Interviewer: The target is a protein-disulfide reductase from Ecdysozoa: DKVVGLYFSAHWCPPCRQFTPVLRDFYGELEDSGEFEVVFVSFDRSEADLKKYMDEAHGDWYYVPFGSPKIQELATKYGVSGIPALIIIKGDGKEITKNGRADVQGKPPKAALSAWKAA

The starting binder is a nanobody: EVQLVESGGGLVQPGGSLRLSCAASGFPVSRRGVGWFRQAPGQEREFVAAILRHQGRTDYSDSAEGRFTISRDNAKNTVYLQMNSLKPEDTGVYFCARKAKGGTIRDYDVWGQGTQVTVSS

Structure prediction before any mutation:
């Protein structure tokens, strides 16, 4: 029953750099439970930039490797046209909401998780 | 109670090898990143290597890259640092540490007592 946040982001993007620590703190409240996971889907333009961004700002979560066709596949599948974007999905890939960023900013982590699981 | 206990240090000649162990209790090493740091006398503790929770992701300092390998045995709840081609400048006390919850990959919250590594002829 895991909920996954697909986090579309890049180091060159100032709003992304502002949001990433908020998501990191949110994730930290939930990461030991095993019920919520984040996958970083990077729009960075080099592997070095991707890794620098992760090292400087990200939590200990998953990422799609630089150069993977999954980056564009996931962006297309979930209709991502701008970043930062946080798309909340079930473990099988079914979309729960495109408003994950707002949920993270507006709700306590356990409340957000409960709402996502009930959907 | 969360504890980390290092072992495997010792005296070795330049060019030699050592394998350090970090035995963890109170948390599964599969669920939290674990890092190795070292400290020479009179110097600040410096990052050596880390193994993170996901995707087999590892990170190495410039001085460790190519010579040291970090690994994890979930069944034994232990993280290892294989150190090859040792140099006198690798001498120091080696600590393992658990990555902090909610921080970046550079934040650690629980530390072991350390194991001494001495590389000299």
């Amino acid at each position: 029953d895991k909920v996954v946040g697909l986090y579309f982001s890049a180091h060159w993007c100032p709003p992304c750099r502002q949001f990433t620590p908020v998501l990191r703190d949110f994730y930290g409240e939930l990461e030991d439970s095993g019920e919520f996971e984040v996958v970083f889907v990077s729009f960075d333009r080099s592997e070095a930039d991707l890794k620098k961004y992760m090292d400087e700002a990200h939590g200990d979560w998953y990422y799609v490797p630089f150069g993977s066709p999954k980056i564009q596949e996931l962006a297309t599948k979930y209709g991502v046209s701008g970043i930062p974007a946080l798309i909340i999905i079930k473990g099988d890939g079914k979309e729960i909401t495109k408003n994950g960023r707002a949920d993270v900013q507006g709700k306590p982590p356990k409340a957000a998780l409960s709402a996502w699981k009930a959907a | 109670e969360v504890q980390l206990v290092e072992s495997g240090g010792g005296l070795v000649q330049p060019g030699g090898s050592l394998r350090l162990s970090c035995a963890a209790s109170g948390f599964p090493v599969s669920r939290r990143g674990v890092g190795w740091f070292r400290q020479a006398p009179g110097q600040e503790r410096e990052f050596v290597a880390a193994i993170l929770r996901h995707q087999g992701r590892t990170d190495y300092s410039d001085s460790a890259e190519g010579r040291f390998t970090i690994s994890r045995d979930n069944a034994k709840n232990t993280v290892y640092l294989q150190m090859n081609s040792l140099k006198p400048e690798d001498t120091g006390v080696y600590f393992c540490a658990r990555k902090a919850k909610g921080g970046t990959i550079r934040d650690y919250d629980v530390w072991g007592q350390g194991t001494q590594v001495t590389v000299s002829s």

Where do they meet?

Designer: At an acidic patch on the target, spanning helical residues R24 to D32 and M54 to A57, strand residue E37, and the loop from H58 to Y63. Numbering is sequential along each chain, with no antibody scheme. Nothing here is measured; all structures and binding effects are a model's predictions.

Interviewer: What does R31K+L52D do to the binder?

Designer: Binder R31 in CDR1 hydrogen-bonds to target D32's backbone, and L52 in CDR2 rests against target D60. The design comes out far behind in the prediction, with no reliable pose. Placing an aspartate beside target D60 plausibly causes repulsion, though R31K may contribute.

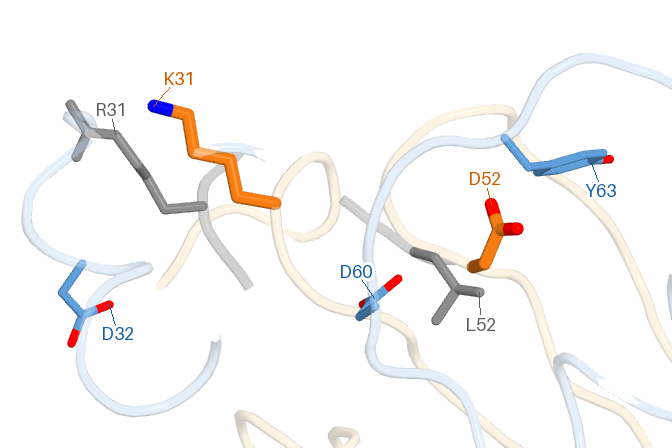
R31K+L52D near target D32, D60 and Y63, with old side chains gray, new ones orange and target residues blue. Only one of the repeated predictions is pictured each time, with dashes for its possible hydrogen bonds; the text goes by what most predictions agree on, which may be fewer bonds.

Interviewer: And R32H+G103A+I105P?

Designer: Binder R32 forms a salt bridge with target D32. In CDR3, G103 grazes target R24, H58 and G59, while I105 lies against target D55. This design is far inferior by the score. H32 has no steady partner, and A103 and P105 only brush the target. The lost charge pair or proline's rigid backbone could be responsible.

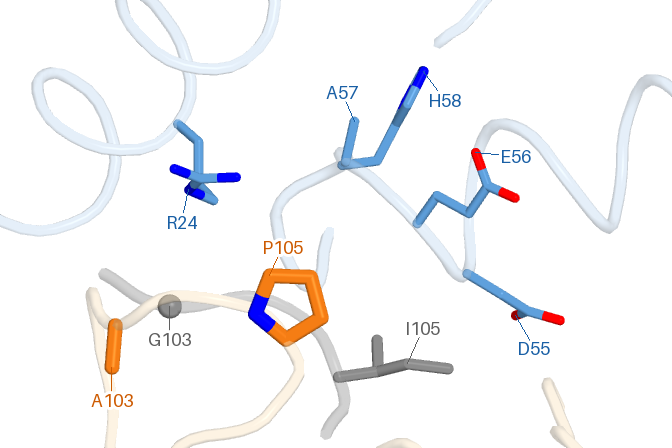
G103A+I105P with target R24, D55, E56, A57 and H58.

Interviewer: What about I105S+R106T?

Designer: Both original residues meet target D55, the arginine through a salt bridge. The design is much less likely to bind, by the model, and finds no dependable placement. Removing a positive charge from this acidic site may be the cost.

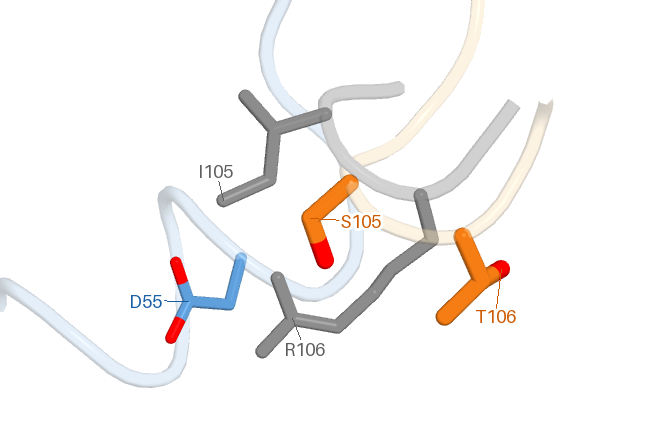
I105S+R106T with target D55.

Interviewer: How does G33A+L52F+G56E fare?

Designer: Binder G33 skims target D60, L52 presses against it, and G56 has no steady contact. The prediction is about level, so the start remains the running best. The replacements behave like their predecessors, and binder G102 gains a backbone hydrogen bond to target R24. There seems to be room for phenylalanine.

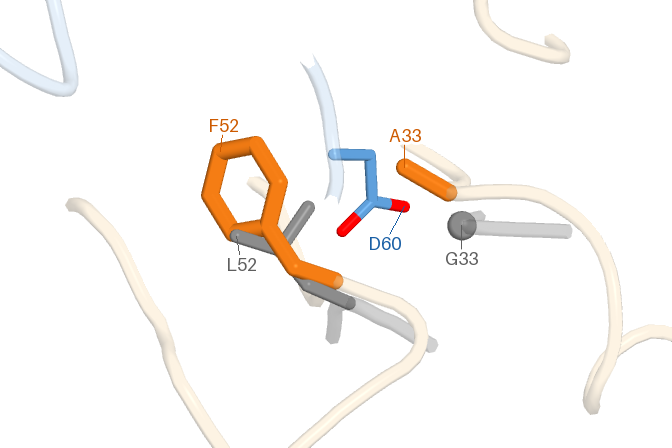
G33A+L52F with target D60.

Interviewer: And S30E+K101A+I105S?

Designer: Binder S30 has no steady partner, K101 lies along target G28, E29 and E31, and I105 touches target D55. The design comes out ahead and becomes the running best. E30 stays free, A101 makes only glancing contact, and S105 hydrogen-bonds to target D55's backbone. Binder R53 trades its bonds to target E37 and the E31 backbone for a closer hold on D60, including a salt bridge. That rearrangement may help, but no single mutation can take the credit.

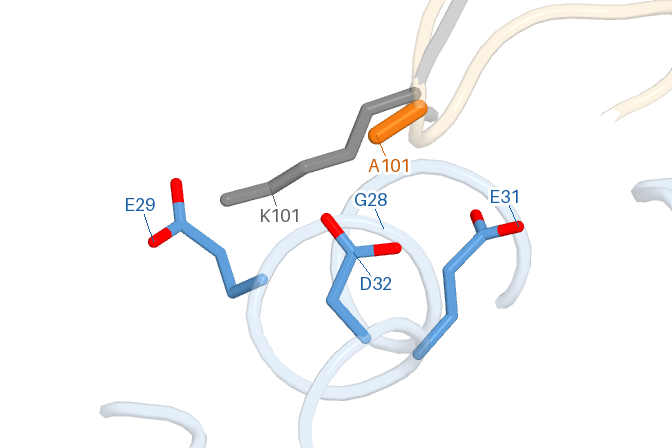
K101A with target G28, E29, E31 and D32.

Interviewer: What happens with R53K+S105I?

Designer: Binder R53 hydrogen-bonds to target Y27 and pairs with E31 and D60; binder S105 holds target D55's backbone. The calculation favors this design, making it the running best. K53 keeps target Y27, the E31 salt bridge and a backbone bond to D60, while the restored I105 leans on target D55. Lysine also nestles against target E31 and may fit better, although binder R57 and T58 lose hydrogen bonds.

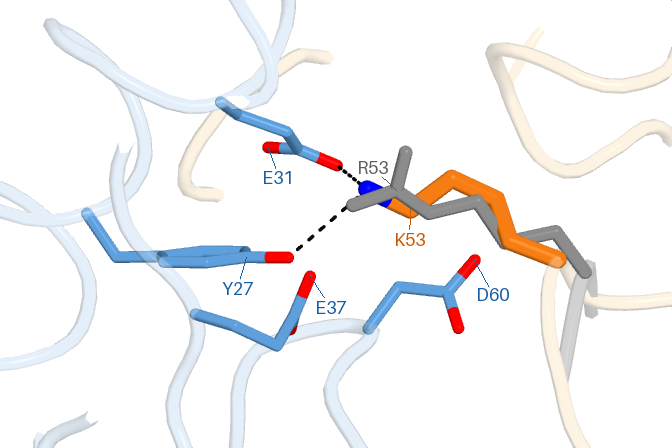
R53K with target Y27, E31, E37 and D60.

Interviewer: And L52G+K99S+R106L?

Designer: Binder L52 and K99 both lie against target D60, while R106 by now has no steady contact. The design is strongly disfavored by the calculation, and its placement is uncertain. Shortening both side chains around that aspartate probably removes important support.

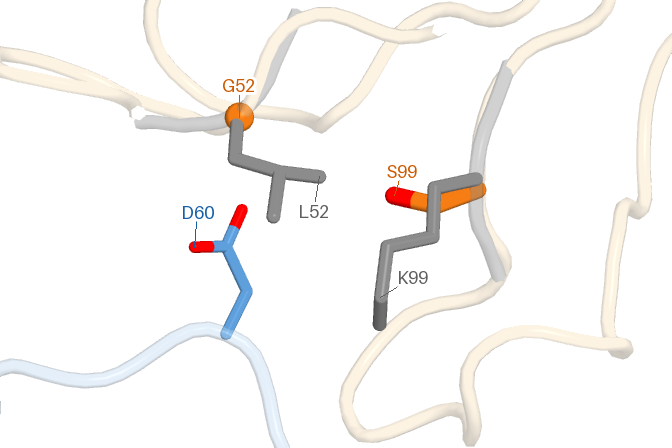
L52G+K99S laid onto the earlier design's pose, with target D60.

Interviewer: What does R57Y+K99H+G102Q give?

Designer: Binder R57 touches target M54 and pairs with D55, K99 meets target D60, and G102's backbone bonds to target R24 and E31. The result is far inferior by the score. The nanobody docks differently: Y57 meets target K2, H99 bonds to target Y62, and Q102 bonds to the target backbone at M54, H58 and G59. These contacts apparently cannot replace the original arrangement.

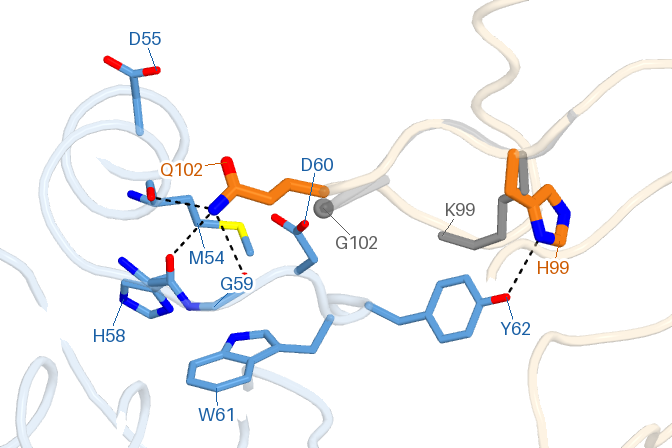
K99H+G102Q, with the old binder laid onto the new pose, beside target M54, D55 and H58 to Y62.

Interviewer: How about L52F+I105E?

Designer: The leucine contacts target D60, and the isoleucine target D55. This falls far behind in the prediction. F52 keeps its contact, but E105 puts a negative charge beside target D55, and binder T104 leaves target A57. Since L52F is tolerated in an earlier combination, repulsion is the likelier cause.

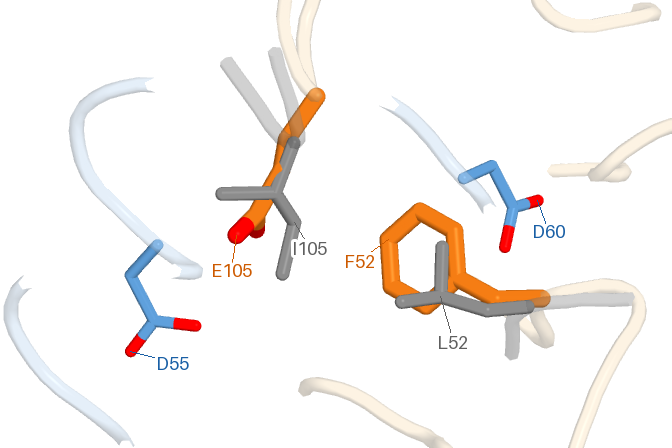
L52F+I105E with target D55 and D60.

Interviewer: And R57K+D59K?

Designer: Binder R57 rests on target M54 and bridges to D55, which also has the like-charged binder D59 nearby. By the model, the design is far less likely to bind. K59 gains a salt bridge to target D55, but K57 only grazes target K51 and Y63, and binder I105 loses its packing. Relieving the charge clash seemingly cannot repay those losses.

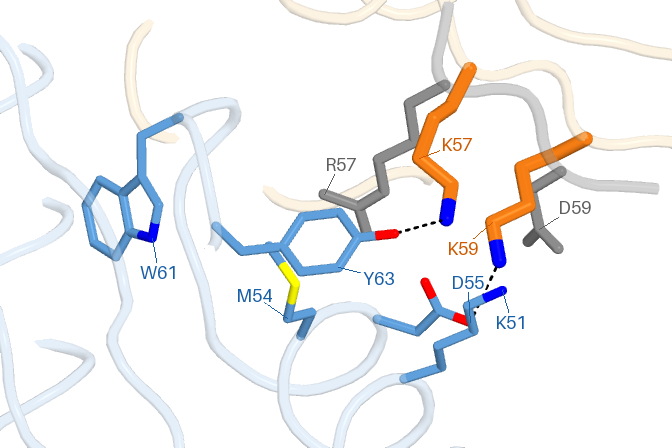
R57K+D59K with target K51, M54, D55, W61 and Y63.

Interviewer: What about V34T+K99R?

Designer: Binder V34 has no steady target contact, and K99 sits against target D60. The design is superior by the score and becomes the running best. T34 stays off the interface, while R99 keeps the packing and hydrogen-bonds to target H58's backbone. Binder G33 gains a backbone bond to target D60, and R31 swaps its hydrogen bond to target D32 for packing. Arginine's reach and additional hydrogen-bond donors plausibly help, though V34T could too.

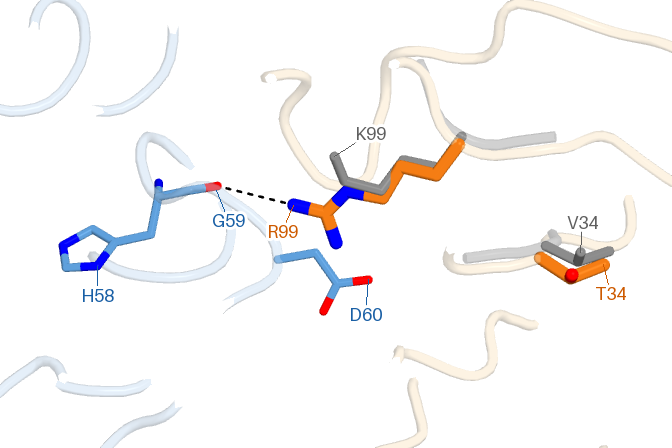
V34T+K99R with target H58, G59 and D60.

Interviewer: And L52R+K53R?

Designer: Binder L52 touches target D60, and K53 engages target Y27, E31 and D60. The pair comes out behind in the prediction. Salt bridges appear from R52 to target D55, R53 to target E37 and R99 to target D60, yet binder R57 leaves target M54. Close packing may matter more here than extra charge pairs.

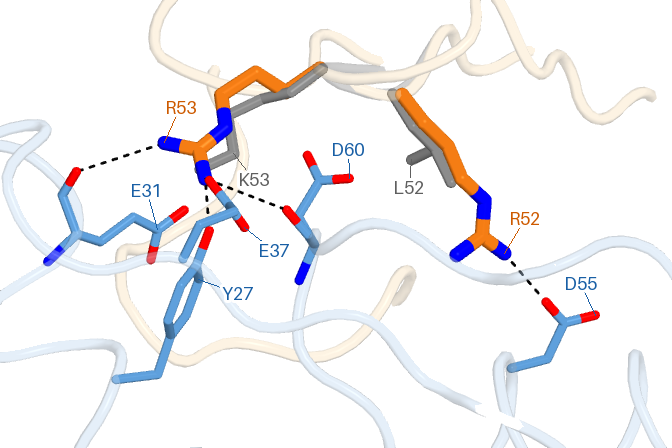
L52R+K53R with target Y27, E31, E37, D55 and D60.

Interviewer: How does R32N+G33L+R57H do?

Designer: Binder R32 pairs with target D32, and G33's backbone bonds to target D60. Binder R57 now lies against target M54 and Y63 and bonds to W61's backbone. The calculation heavily disfavors the design, giving no trustworthy pose. Losing both arginines or crowding the interface with leucine could explain it.

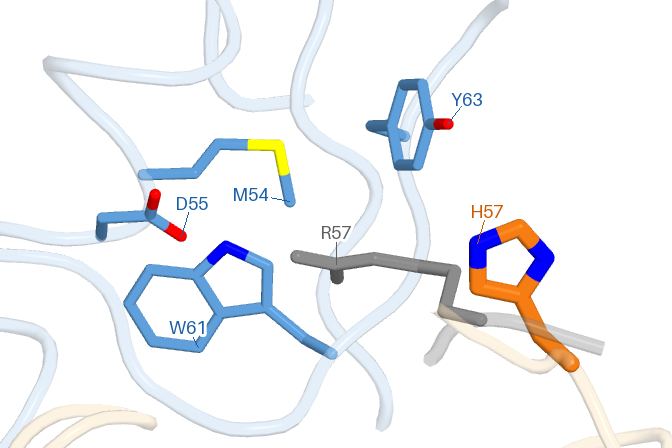
R57H with target M54, D55, W61 and Y63.

Interviewer: And L52F+A101T?

Designer: The leucine meets target D60, and the alanine target G28. The design roughly ties by the score, so the running best stands. F52 preserves its contact, and T101 touches target E31 as well as G28, without evident benefit.

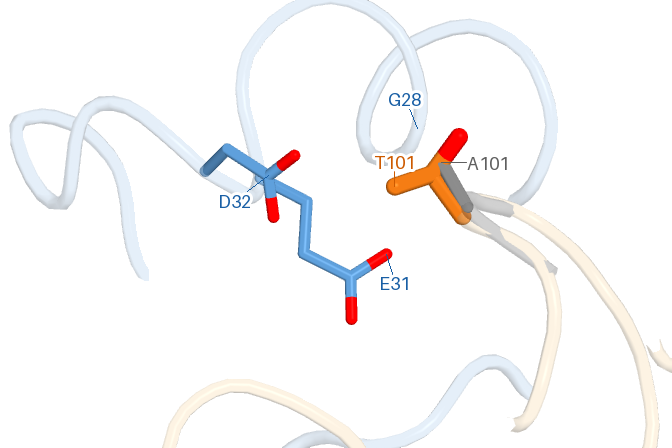
A101T with target G28, E31 and D32.

Interviewer: What comes of L52Y+Q55N+I105R?

Designer: Binder L52 and I105 contact target D60 and D55 respectively. Binder Q55 lies across target Y62 and Y63, bonding to the latter's backbone. The design is much less likely to bind, by the model. Y52 retains its contact and R105 adds a salt bridge to target D55, but N55 holds nothing steadily, and binder R57 leaves target M54. Asparagine may be too short to reach the tyrosines.

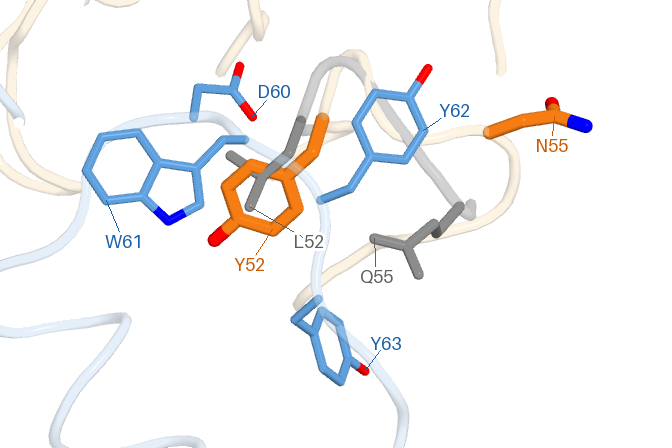
L52Y+Q55N with target D60, W61, Y62 and Y63.

Interviewer: And L52R+K53R+R99K?

Designer: All three original residues touch target D60. K53 also engages target Y27 and E31, and R99 bonds to target H58's backbone. This comes out far behind in the prediction. R52 and R53 again form salt bridges, but K99 lacks the bond to target H58. The setback exceeds that of L52R+K53R alone, suggesting that arginine at binder position 99 matters.

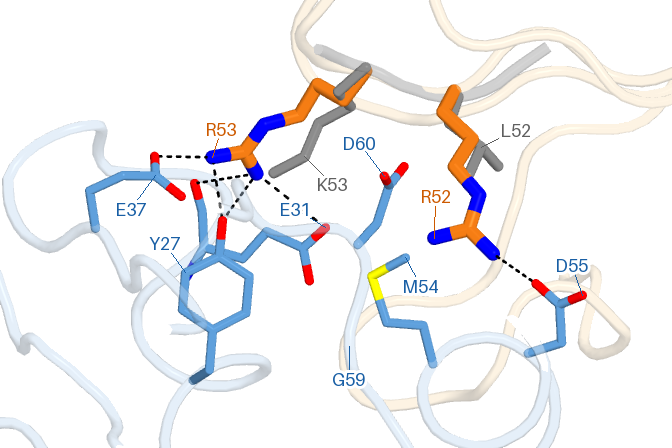
L52R+K53R with target Y27, E31, E37, M54, D55, G59 and D60.

Interviewer: Which design is best overall?

Designer: The one carrying S30E+V34T+R53K+K99R+K101A, which is far superior to the start by the score and has a confidently predicted interface: EVQLVESGGGLVQPGGSLRLSCAASGFPVERRGTGWFRQAPGQEREFVAAILKHQGRTDYSDSAEGRFTISRDNAKNTVYLQMNSLKPEDTGVYFCARRAAGGTIRDYDVWGQGTQVTVSS

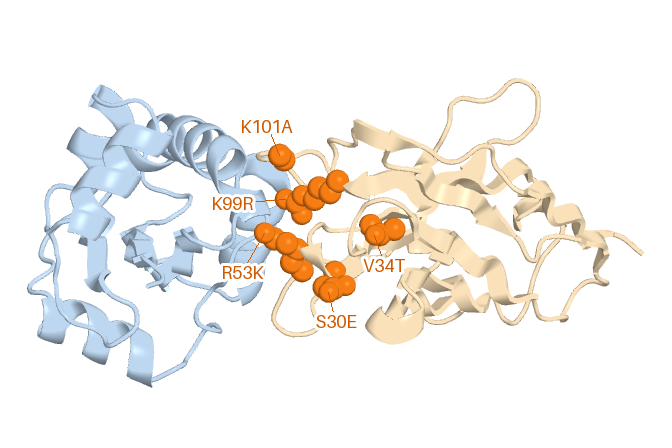
The whole final complex, with the target pale blue, the binder pale orange and side chains that differ from the start as orange spheres.

Interviewer: What does this target want from a binder?

Designer: The predictions favor well-placed positive charges combined with packing and backbone hydrogen bonds. Binder R32 pairs with target D32, and K53 with target E31. Binder G33, L52, K53 and R99 surround target D60, with leucine or phenylalanine suiting position 52 and arginine at 99 reaching the target's backbone. Binder H54, Q55 and R57 cover the target's aromatic W61 to Y63 stretch, where long polar side chains seem useful at binder positions 55 and 57. In CDR3, the favored design has a small residue at 101, glycine at 102 bonding through its backbone, threonine at 104 and isoleucine at 105.

The predictions argue against new acidic residues beside target D55 or D60, against shortening the side chains around target D60, and against adding salt bridges at the expense of packing. Because the mutations come in groups, these preferences remain inferences.